Interviewer: The target is a predicted transcriptional regulator from Paenibacillus: MGMTVIKTMGELIQDTRRALDITLTQLSEMSGIPKGTISKIEKGDVKRPEFETIRPLAMVLKIPLETLIDYYIETGLLINQQNTI

The starting antibody Fv, numbered sequentially along each chain, is: VH: QVQLQQSGPRLVRPSQTLSLTCAISGDSVSNSKVTWSWIRQSPSRGLEWLGRTFIIGFVRNDYAVSVKSRITVNPDTSRNQFTLQLNSVTPEDTALYYCARASYPDDDSGRNVFDYWGQGTLVTVSS VL: QSALTQPASVSGSPGQSITISCTGTSSDILSSDKVNWYQQHPDKAPKVLLYEVSKRPSGVSSRFSGSKSGNTASLTISGLQAEDQADYHCSSNLDISTGVFGGGTKLTVL

Co-folded model of the target and the binder:
């Protein structure tokens, strides 16, 4: 059976960051993504986060690329973003 | 209320594998807001974090460098538990073993604390 | 050897205040507000006492307070009581993936 997405992209980022005990400031510094942007993504204020914004965050947090791709496919958001972001 | 119940043998011979189980009630091993750890305690080393598992869309495991080559921690969602396997044990692995949950005490902190602990299992490694 | 150093033992009389220190062997270990304290009575599992240096979980007495200055975190117990006799452990993160505990401090109430 296929993948099951049980959380939003923002929740995935936030839960992983918190589990690793990383602050927003630390994640911002390591990823190059502005702290305010990360906060909005985590809270769900960004409804369709761009893959190129998420990718640096996931690399720092060591979220597998396959997990990110499965998330975008499962949510139906962004099959047309999978190769262009 | 969250409770962690440990089980497993209390005597292990050198070179064998130490195996322990931590059964969870009042929470889920797949709860993506927490992590699940094994910690041991001995008079000579005090408390020593060994490793953790957590599930947040994928299974993530992290292990202490001192045991990384010998340790495996696995979640079991069907039984709502997680396990420790420590291979090739020696008498230096004799300790009181705990499982513990790490969570955030409030949503704003972003800090992990070990808020629930199992009852402890004294494992003796002796020939 | 632990990267966090605590005194092996501390004692005090009922009603006194005592302080237990937790000092990092590297300035990077305690440069953040990621210090927790755990209380452990004999034959019991540790219990979280303070987190993020000085924050108290619900149900923890205000007699327990924490602070950090430079590379040293401190736990202060005011109005010492017999039931405070226990082991006290500090913890912090060593790096992004791992945590570390101090060696522990045995508190004796005289």
């Amino acid at each position: 059976m296929g993948m099951t997405v049980i959380k939003t992209m923002g929740e995935l980022i936030q839960d992983t960051r918190r589990a690793l005990d990383i602050t927003l400031t630390q994640l911002s510094e390591m990823s190059g993504i502005p702290k305010g942007t990360i906060s909005k993504i985590e809270k769900g204020d960004v409804k369709r986060p761009e893959f190129e914004t998420i990718r640096p965050l996931a690399m720092v947090l060591k979220i597998p690329l396959e997990t990110l791709i499965d998330y975008y496919i499962e949510t139906g958001l962004l099959i047309n973003q999978q190769n262009t972001i | 209320q969250v409770q962690l119940q440990q089980s497993g043998p209390r005597l292990v011979r050198p070179s064998q594998t130490l195996s322990l189980t931590c059964a969870i009630s009042g929470d889920s091993v797949s709860n993506s807001k927490v992590t699940w750890s094994w910690i041991r305690q001995s008079p000579s080393r005090g408390l020593e974090w060994l490793g953790r598992t957590f599930i947040i869309g994928f299974v993530r495991n992290d292990y202490a460098v001192s045991v990384k080559s010998r340790i495996t921690v696995n979640p079991d969602t069907s039984r709502n538990q997680f396990t420790l396997q420590l291979n090739s044990v020696t008498p230096e692995d004799t300790a009181l073993y705990y499982c513990a949950r790490a969570s955030y005490p409030d949503d704003d902190s972003g800090r992990n604390v070990f808020d629930y602990w199992g009852q402890g299992t004294l494992v003796t490694v002796s020939s | 050897q632990s990267a966090l150093t605590q005194p092996a033992s501390v004692s005090g009389s009922p009603g006194q205040s005592i302080t237990i220190s937790c000092t990092g062997t590297s300035s990077d270990i305690l440069s953040s507000d990621k210090v927790n304290w755990y209380q452990q009575h004999p034959d019991k599992a540790p219990k979280v006492l303070l987190y993020e240096v000085s924050k108290r979980p619900s149900g923890v007495s205000s007699r327990f307070s924490g602070s950090k200055s430079g590379n040293t975190a401190s736990l202060t117990i005011s109005g010492l009581q017999a039931e405070d006799q226990a082991d006290y452990h500090c913890s912090s993160n060593l790096d992004i993936s791992t945590g570390v505990f101090g060696g522990g401090t045995k508190l004796t109430v005289l």

Designer: Every structure here, and every gain, loss or lack of change, is a computational estimate rather than a measurement.

Interviewer: The first trial combines VH F54H/Y104T/D108T with VL N93D. VH F54 rests on target A19, VH Y104 and, faintly, D108 touch target R18, and VL N93 hydrogen-bonds to target D21. How would this change engagement?

Designer: It weakens predicted engagement. No reliable pose emerges, so no single mutation can be blamed. Losing aromatic packing and putting an acid beside target D21 are both plausible costs.

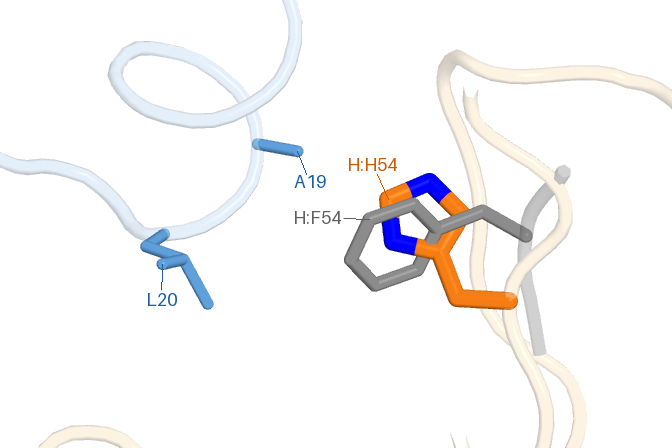
VH F54H near target A19 and L20, with the old side chain gray, the new one orange and target residues blue. The close-ups each come from a single predicted structure, whose polar contacts are dashed; the discussion ignores those that don't recur across predictions.

Interviewer: VL I96 lies against target I22. Is VL I96K a downgrade from the starting design?

Designer: No, it is predicted to be a lateral move, and it is not kept. The lysine finds no lasting contact, which suggests that the isoleucine's packing contributes little here.

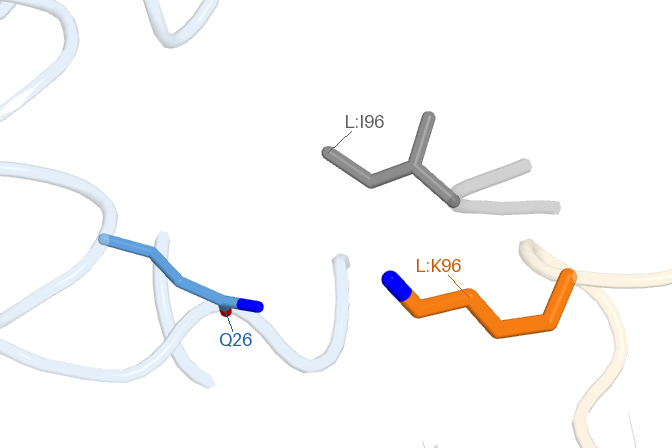
VL I96K near target Q26, with the old binder laid onto the new pose.

Interviewer: VH S32 hydrogen-bonds to target K7. Is VH S32T affinity-enhancing, affinity-reducing or affinity-neutral?

Designer: Affinity-neutral in the prediction, so serine stays. Threonine keeps the bond and adds packing against target K7, while VH R111 gains a salt bridge to target D21. Either hydroxyl side chain seems to serve.

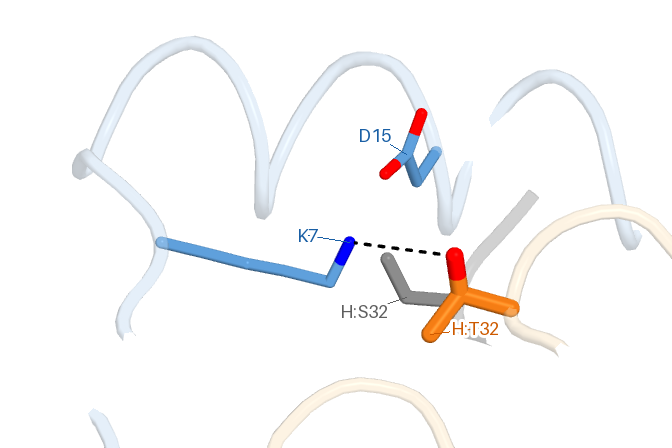
VH S32T beside target K7 and D15.

Interviewer: VH I56 sits against target D15 and T16. Could VH I56R cost the binder some grip?

Designer: Yes, the modelled grip loosens. The pose is too uncertain to read contacts from, but arginine may be too long to fit against this helix, despite the acid nearby.

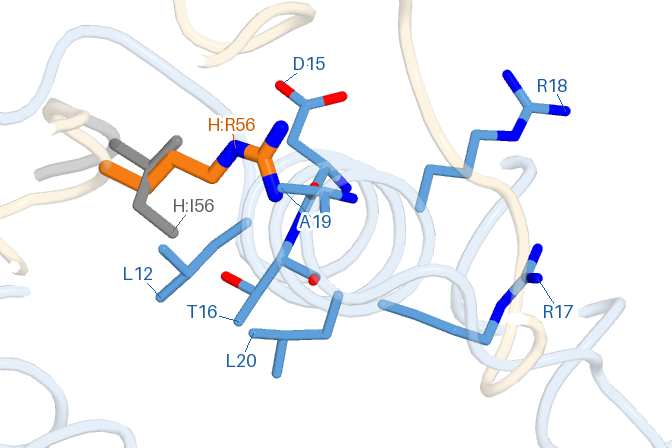
VH I56R laid onto the earlier design's pose, near target L12, D15, T16 and A19.

Interviewer: VH G110, in CDR-H3, only grazes target R18 and D21. Does VH G110E bind more tightly than the starting design?

Designer: Yes, far more tightly by prediction, and it becomes the current lead. The glutamate merely brushes target D21 and T23, which hardly explains the gain. Elsewhere, VH N112 and VL N93 gain hydrogen bonds with target D21 involving backbone atoms, and VH R52 meets target L20, while VH D107 and VL K34 lose contacts. Replacing a flexible glycine may settle the loop into a better shape.

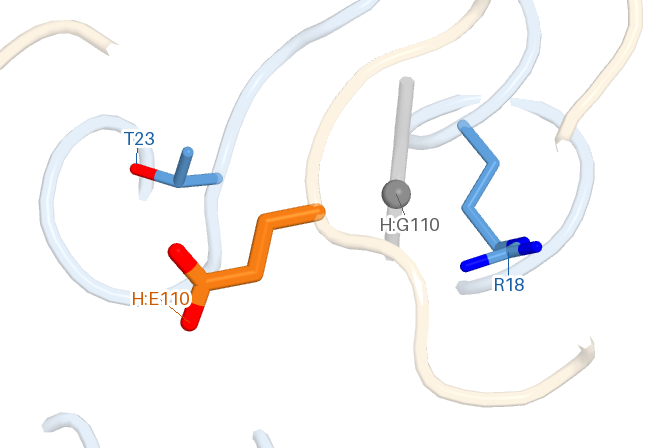
VH G110E with target R18 and T23.

Interviewer: VH R111 now leans on target D21 and forms a salt bridge with it. What would VH R111G do to engagement?

Designer: It is expected to weaken it, so arginine stays. Glycine scarcely reaches target D21. VL K34 takes up a salt bridge and a hydrogen bond there, apparently without making up the loss.

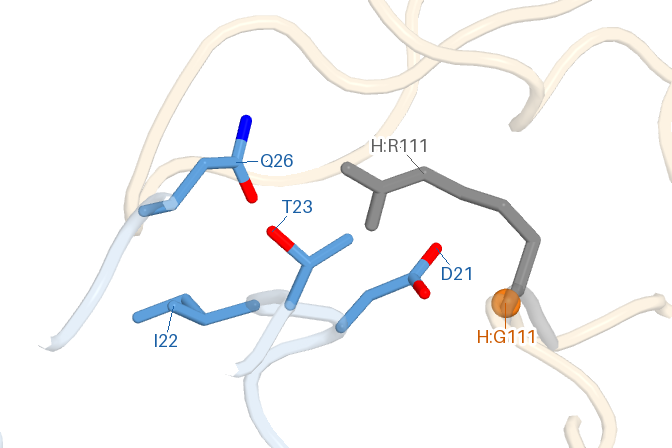
VH R111G with target D21, I22, T23 and Q26.

Interviewer: VH Y104 lies against target R18 and hydrogen-bonds to its backbone. Should VH Y104Q count as a downgrade from the current lead?

Designer: Yes, a large predicted downgrade. Glutamine still touches and hydrogen-bonds to target R18, though no longer to its backbone. VH F54 also loses target L20, and VH I56 loses target K7, so the cost may come from a wider shift in the interface.

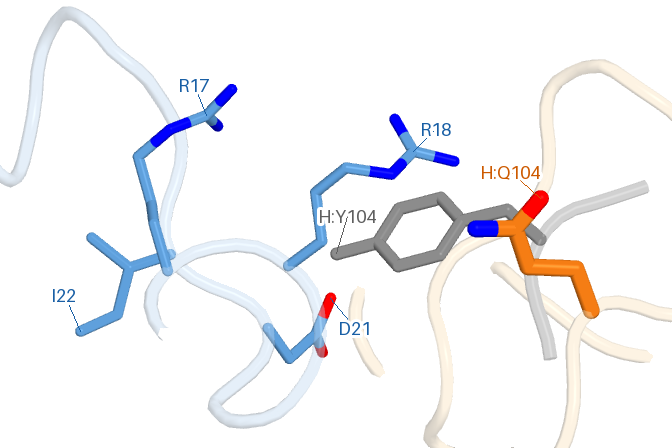
VH Y104Q with target R17, R18, D21 and I22.

Interviewer: In the current lead, VH I56 contacts target K7 and D15. How would you categorise VH I56V?

Designer: As affinity-enhancing in the model, and it joins VH G110E in the current lead. Valine fits against target D15 and T16, and VH S32 gains a hydrogen bond to that aspartate. A compact side chain may let the helix sit closer, which also fits arginine's poor showing.

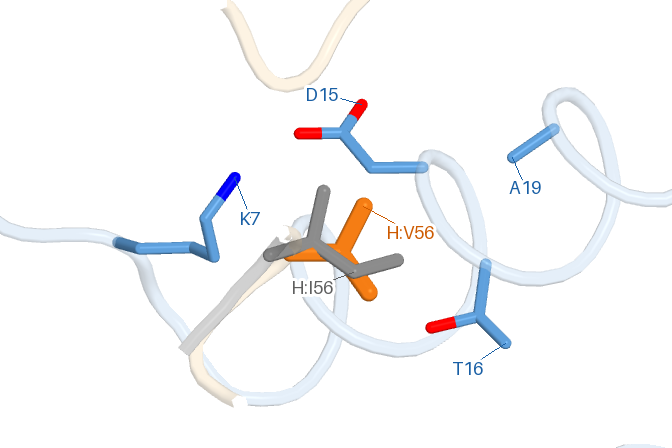
VH I56V with target K7, D15, T16 and A19.

Interviewer: Next is VH S32T/R52Q/G57S with VL I96V. VH S32 bonds to target K7 and D15, VH R52 and VL I96 touch target L20, and VH G57 skims target T67 and Y71. Could the grip suffer?

Designer: No, the computed grip stays as before, and the current lead stands. VH T32 keeps the bond to target D15 and touches target I6, while VH S57 bonds to target Y71. VH Q52 and VL V96 make little or no contact, so gains and losses may cancel.

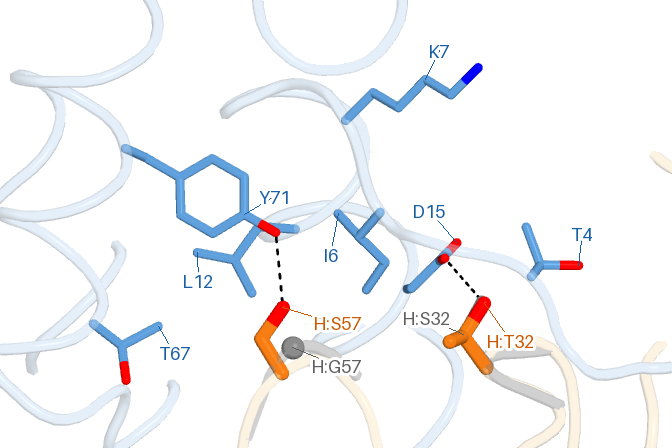
VH S32T/G57S with target I6, K7, D15, T67 and Y71.

Interviewer: VH D107 makes only glancing contact with target R18. Does VH D107P bind more tightly?

Designer: No, predicted binding is essentially unchanged, and this variant is set aside. Proline is just as peripheral, although VH R111 gains a hydrogen bond to target Q26. The loop seems to tolerate a stiffer backbone here.

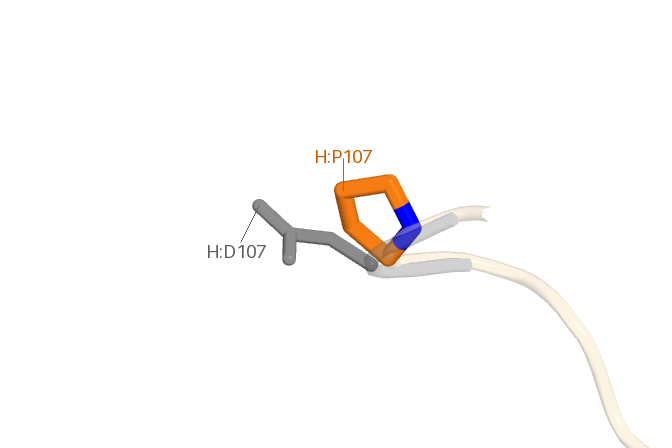
VH D107P, with no target residue close enough to draw.

Interviewer: Now VH D107P comes with VL K34L/N93P/G99L. VL N93 lightly brushes target L20 and D21, while VL K34 and G99 have no stable contact. How does engagement respond?

Designer: It strengthens in the prediction, and the whole set enters the current lead. VL L34 settles on target T23, the prolines only graze the target, and VL L99 makes no lasting contact. VH E110 now packs against target T23, and VH R111 and N112 add contacts with target D21. VH V56 loses target T16, and VH R60 leaves the like-charged target K62. Since VH D107P alone is neutral, the VL mutations probably matter, perhaps by supporting CDR-H3, but their shares cannot be separated.

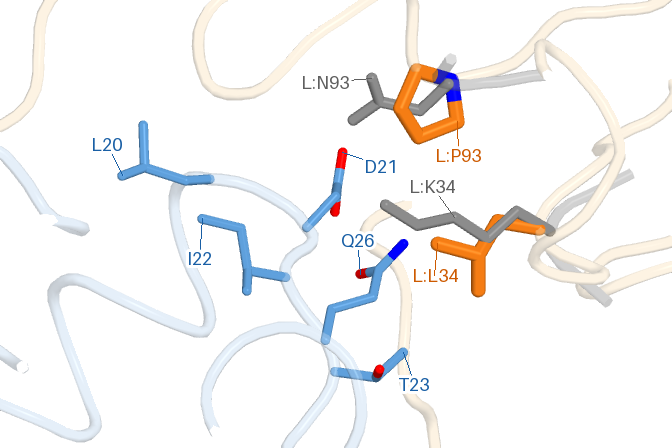
VL K34L/N93P with target L20, D21, I22, T23 and Q26.

Interviewer: VH Y104 still holds target R18 through packing and a bond to its backbone. Is VH Y104A a step down?

Designer: No, a sideways step by prediction, and tyrosine is retained. Alanine hardly reaches target R18, but the backbone of VH P107 now bonds to it and may compensate. The ring appears dispensable in this lead, and the contacts do not fully explain why glutamine fares so badly in the earlier one.

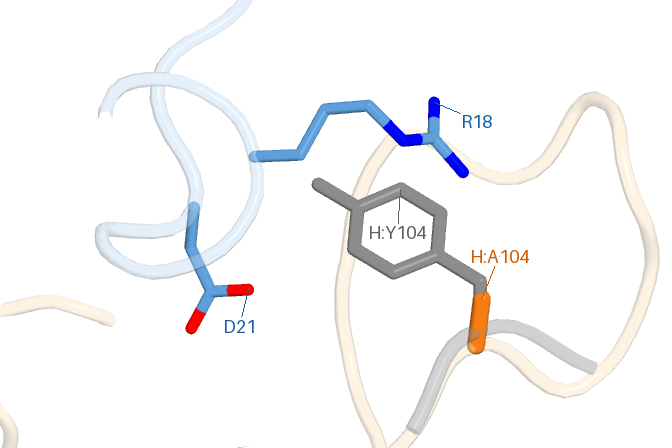
VH Y104A with target R18 and D21.

Interviewer: Consider VH S109D/E110S/N112H with VL L34T. VH S109 and N112 hydrogen-bond with target R18, the latter also with target D21, while VH E110 and VL L34 touch target T23. Does this enhance affinity, reduce it or neither?

Designer: It reduces predicted affinity. VH H112 preserves the hydrogen bonding and adds packing against target A19, but VH D109 loses the backbone bond, and VH S110 and VL T34 give up target T23. Those losses are likely contributors, though none is isolated.

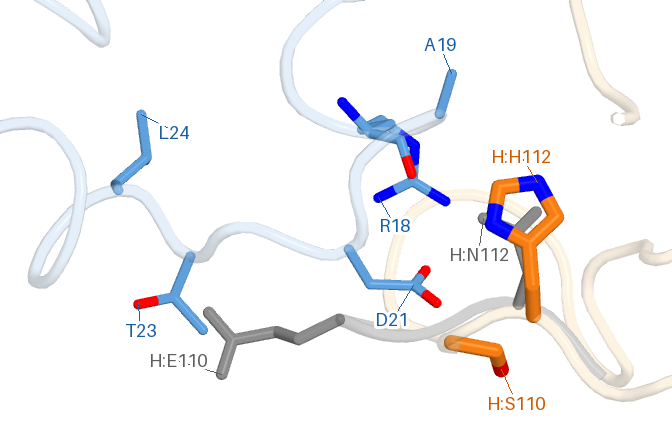
VH E110S/N112H with target R18, A19, D21 and T23.

Interviewer: Then comes VH K33T/N112P with VL S32V/I96V. VH K33 forms a salt bridge with target D15, and VH N112 bonds with target R18 and D21. VL S32 skims target Q26, and VL I96 touches target I22 and V60. Could this loosen the grip?

Designer: Yes, the modelled grip loosens greatly. VH T33 and VL V32 have no steady partner, and VL V96 touches target I22 and M30. VH P112 rests on target D21 but, lacking an amide hydrogen, cannot donate a bond, and VH S109 and E110 lose contacts too. The missing salt bridge and hydrogen bonds probably share the blame.

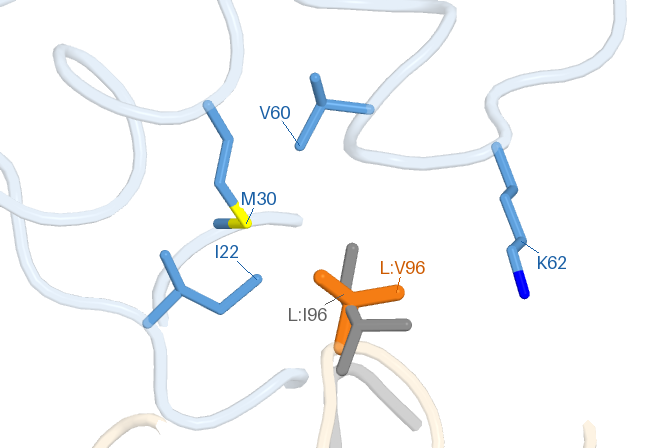
VL I96V with target I22, M30, V60 and K62.

Interviewer: VH V56 touches target D15, while VH Y104, R111 and N112 hold the stretch around target R18 and D21. Does VH V56I/Y104R/R111E/N112K bind more tightly than the current lead?

Designer: No, computed binding is far weaker. VH I56 touches target D15 and T16, and VH R104 and K112 form salt bridges with target D21. However, VH R104 sits near the positive target R18, VH E111 meets the negative target D21, and VH S32 and K33 lose target D15. Repulsion and that lost anchor may outweigh the new bridges.

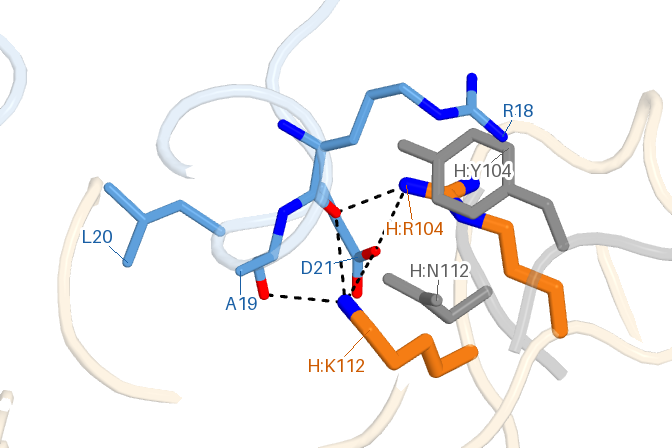
VH Y104R/N112K with target R18, A19, L20 and D21.

Interviewer: VH R111 still pairs with target D21. How would VH R111G alone change engagement in this lead?

Designer: Predicted engagement is about unchanged, and the current lead stays. The salt bridge goes, as do bonds from VH Y104 and S109 to target R18. VL L34 now reaches target D21, and VL I96 trades target V60 for M30. The remodelled surroundings may make arginine less necessary than before.

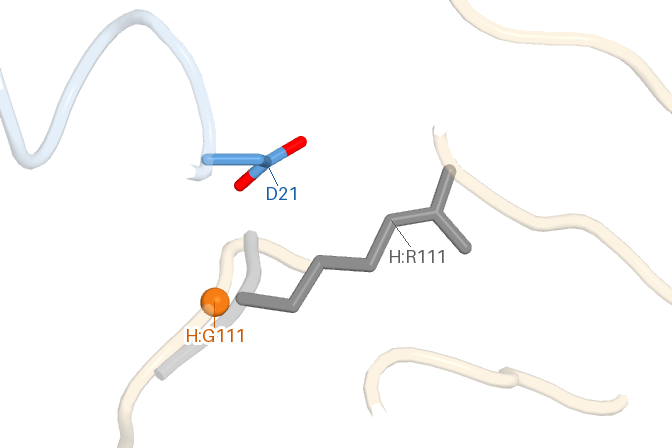
VH R111G beside target D21.

Interviewer: Take VH S32R/K33R/R111K with VL I96D. VH S32 and K33 hold target D15, VH R111 pairs with target D21, and VL I96 lies on target I22 and V60. Is this a downgrade?

Designer: Yes, a large one in the prediction. The new arginines form salt bridges with target D15, and VH K111 keeps the one to target D21. But VH R32 and R60 approach like charges at target K7 and K62, respectively, VL D96 touches only target M30, and VH N112 loses hydrogen bonds. Repulsion and an acid on a hydrophobic patch may both contribute.

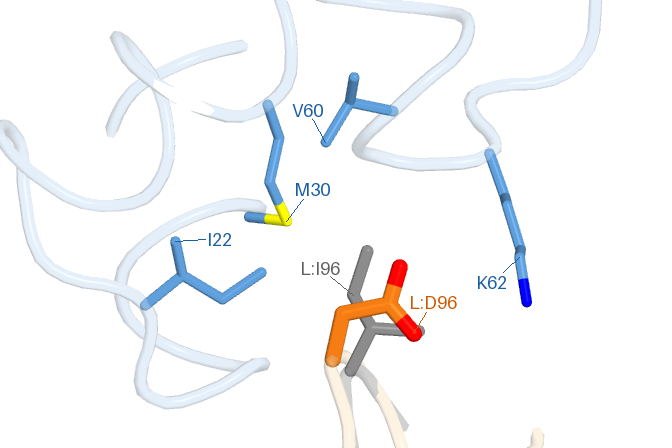
VL I96D with target I22, M30, V60 and K62.

Interviewer: Which design is best overall?

Designer: The one carrying VH I56V/D107P/G110E and VL K34L/N93P/G99L. It has a confidently modelled interface and is predicted to bind far better than the start: VH: QVQLQQSGPRLVRPSQTLSLTCAISGDSVSNSKVTWSWIRQSPSRGLEWLGRTFIVGFVRNDYAVSVKSRITVNPDTSRNQFTLQLNSVTPEDTALYYCARASYPDPDSERNVFDYWGQGTLVTVSS VL: QSALTQPASVSGSPGQSITISCTGTSSDILSSDLVNWYQQHPDKAPKVLLYEVSKRPSGVSSRFSGSKSGNTASLTISGLQAEDQADYHCSSPLDISTLVFGGGTKLTVL

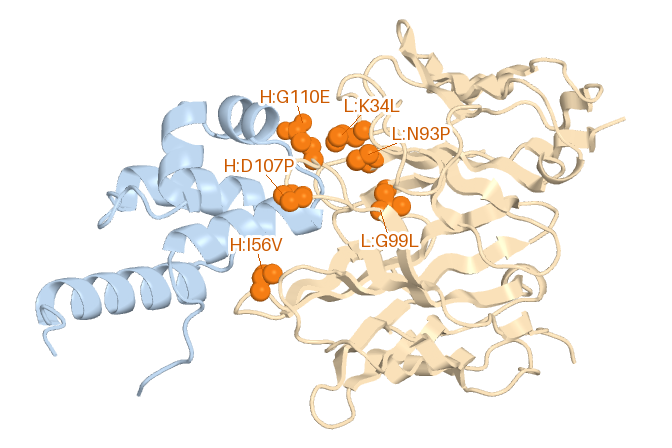
The final complex, with the target pale blue, the binder pale orange and side chains that differ from the start as orange spheres.

Interviewer: What does this target want from a binder?

Designer: Around target D15, the predictions favor lysine at VH 33, a small hydroxyl side chain at VH 32 and a compact valine at VH 56. VH F54 covers target A19 and L20, VH F58 covers target L12, I63, P64 and T67, and VH R60 bonds to the backbone of target L61, though no trial isolates their worth.

From target R18 to T23, they favor glutamate over glycine at VH 110, a hydrogen-bonding residue such as asparagine at VH 112, and leucine at VL 34 with its accompanying mutations. VH Y104 and R111 are reasonable to keep, although their importance seems to depend on their neighbours.

The predictions argue against arginine at VH 56, glutamine at VH 104, and combinations that bring like charges together or give up the hold on target D15, D21 or T23. Extra salt bridges do not by themselves improve predicted binding.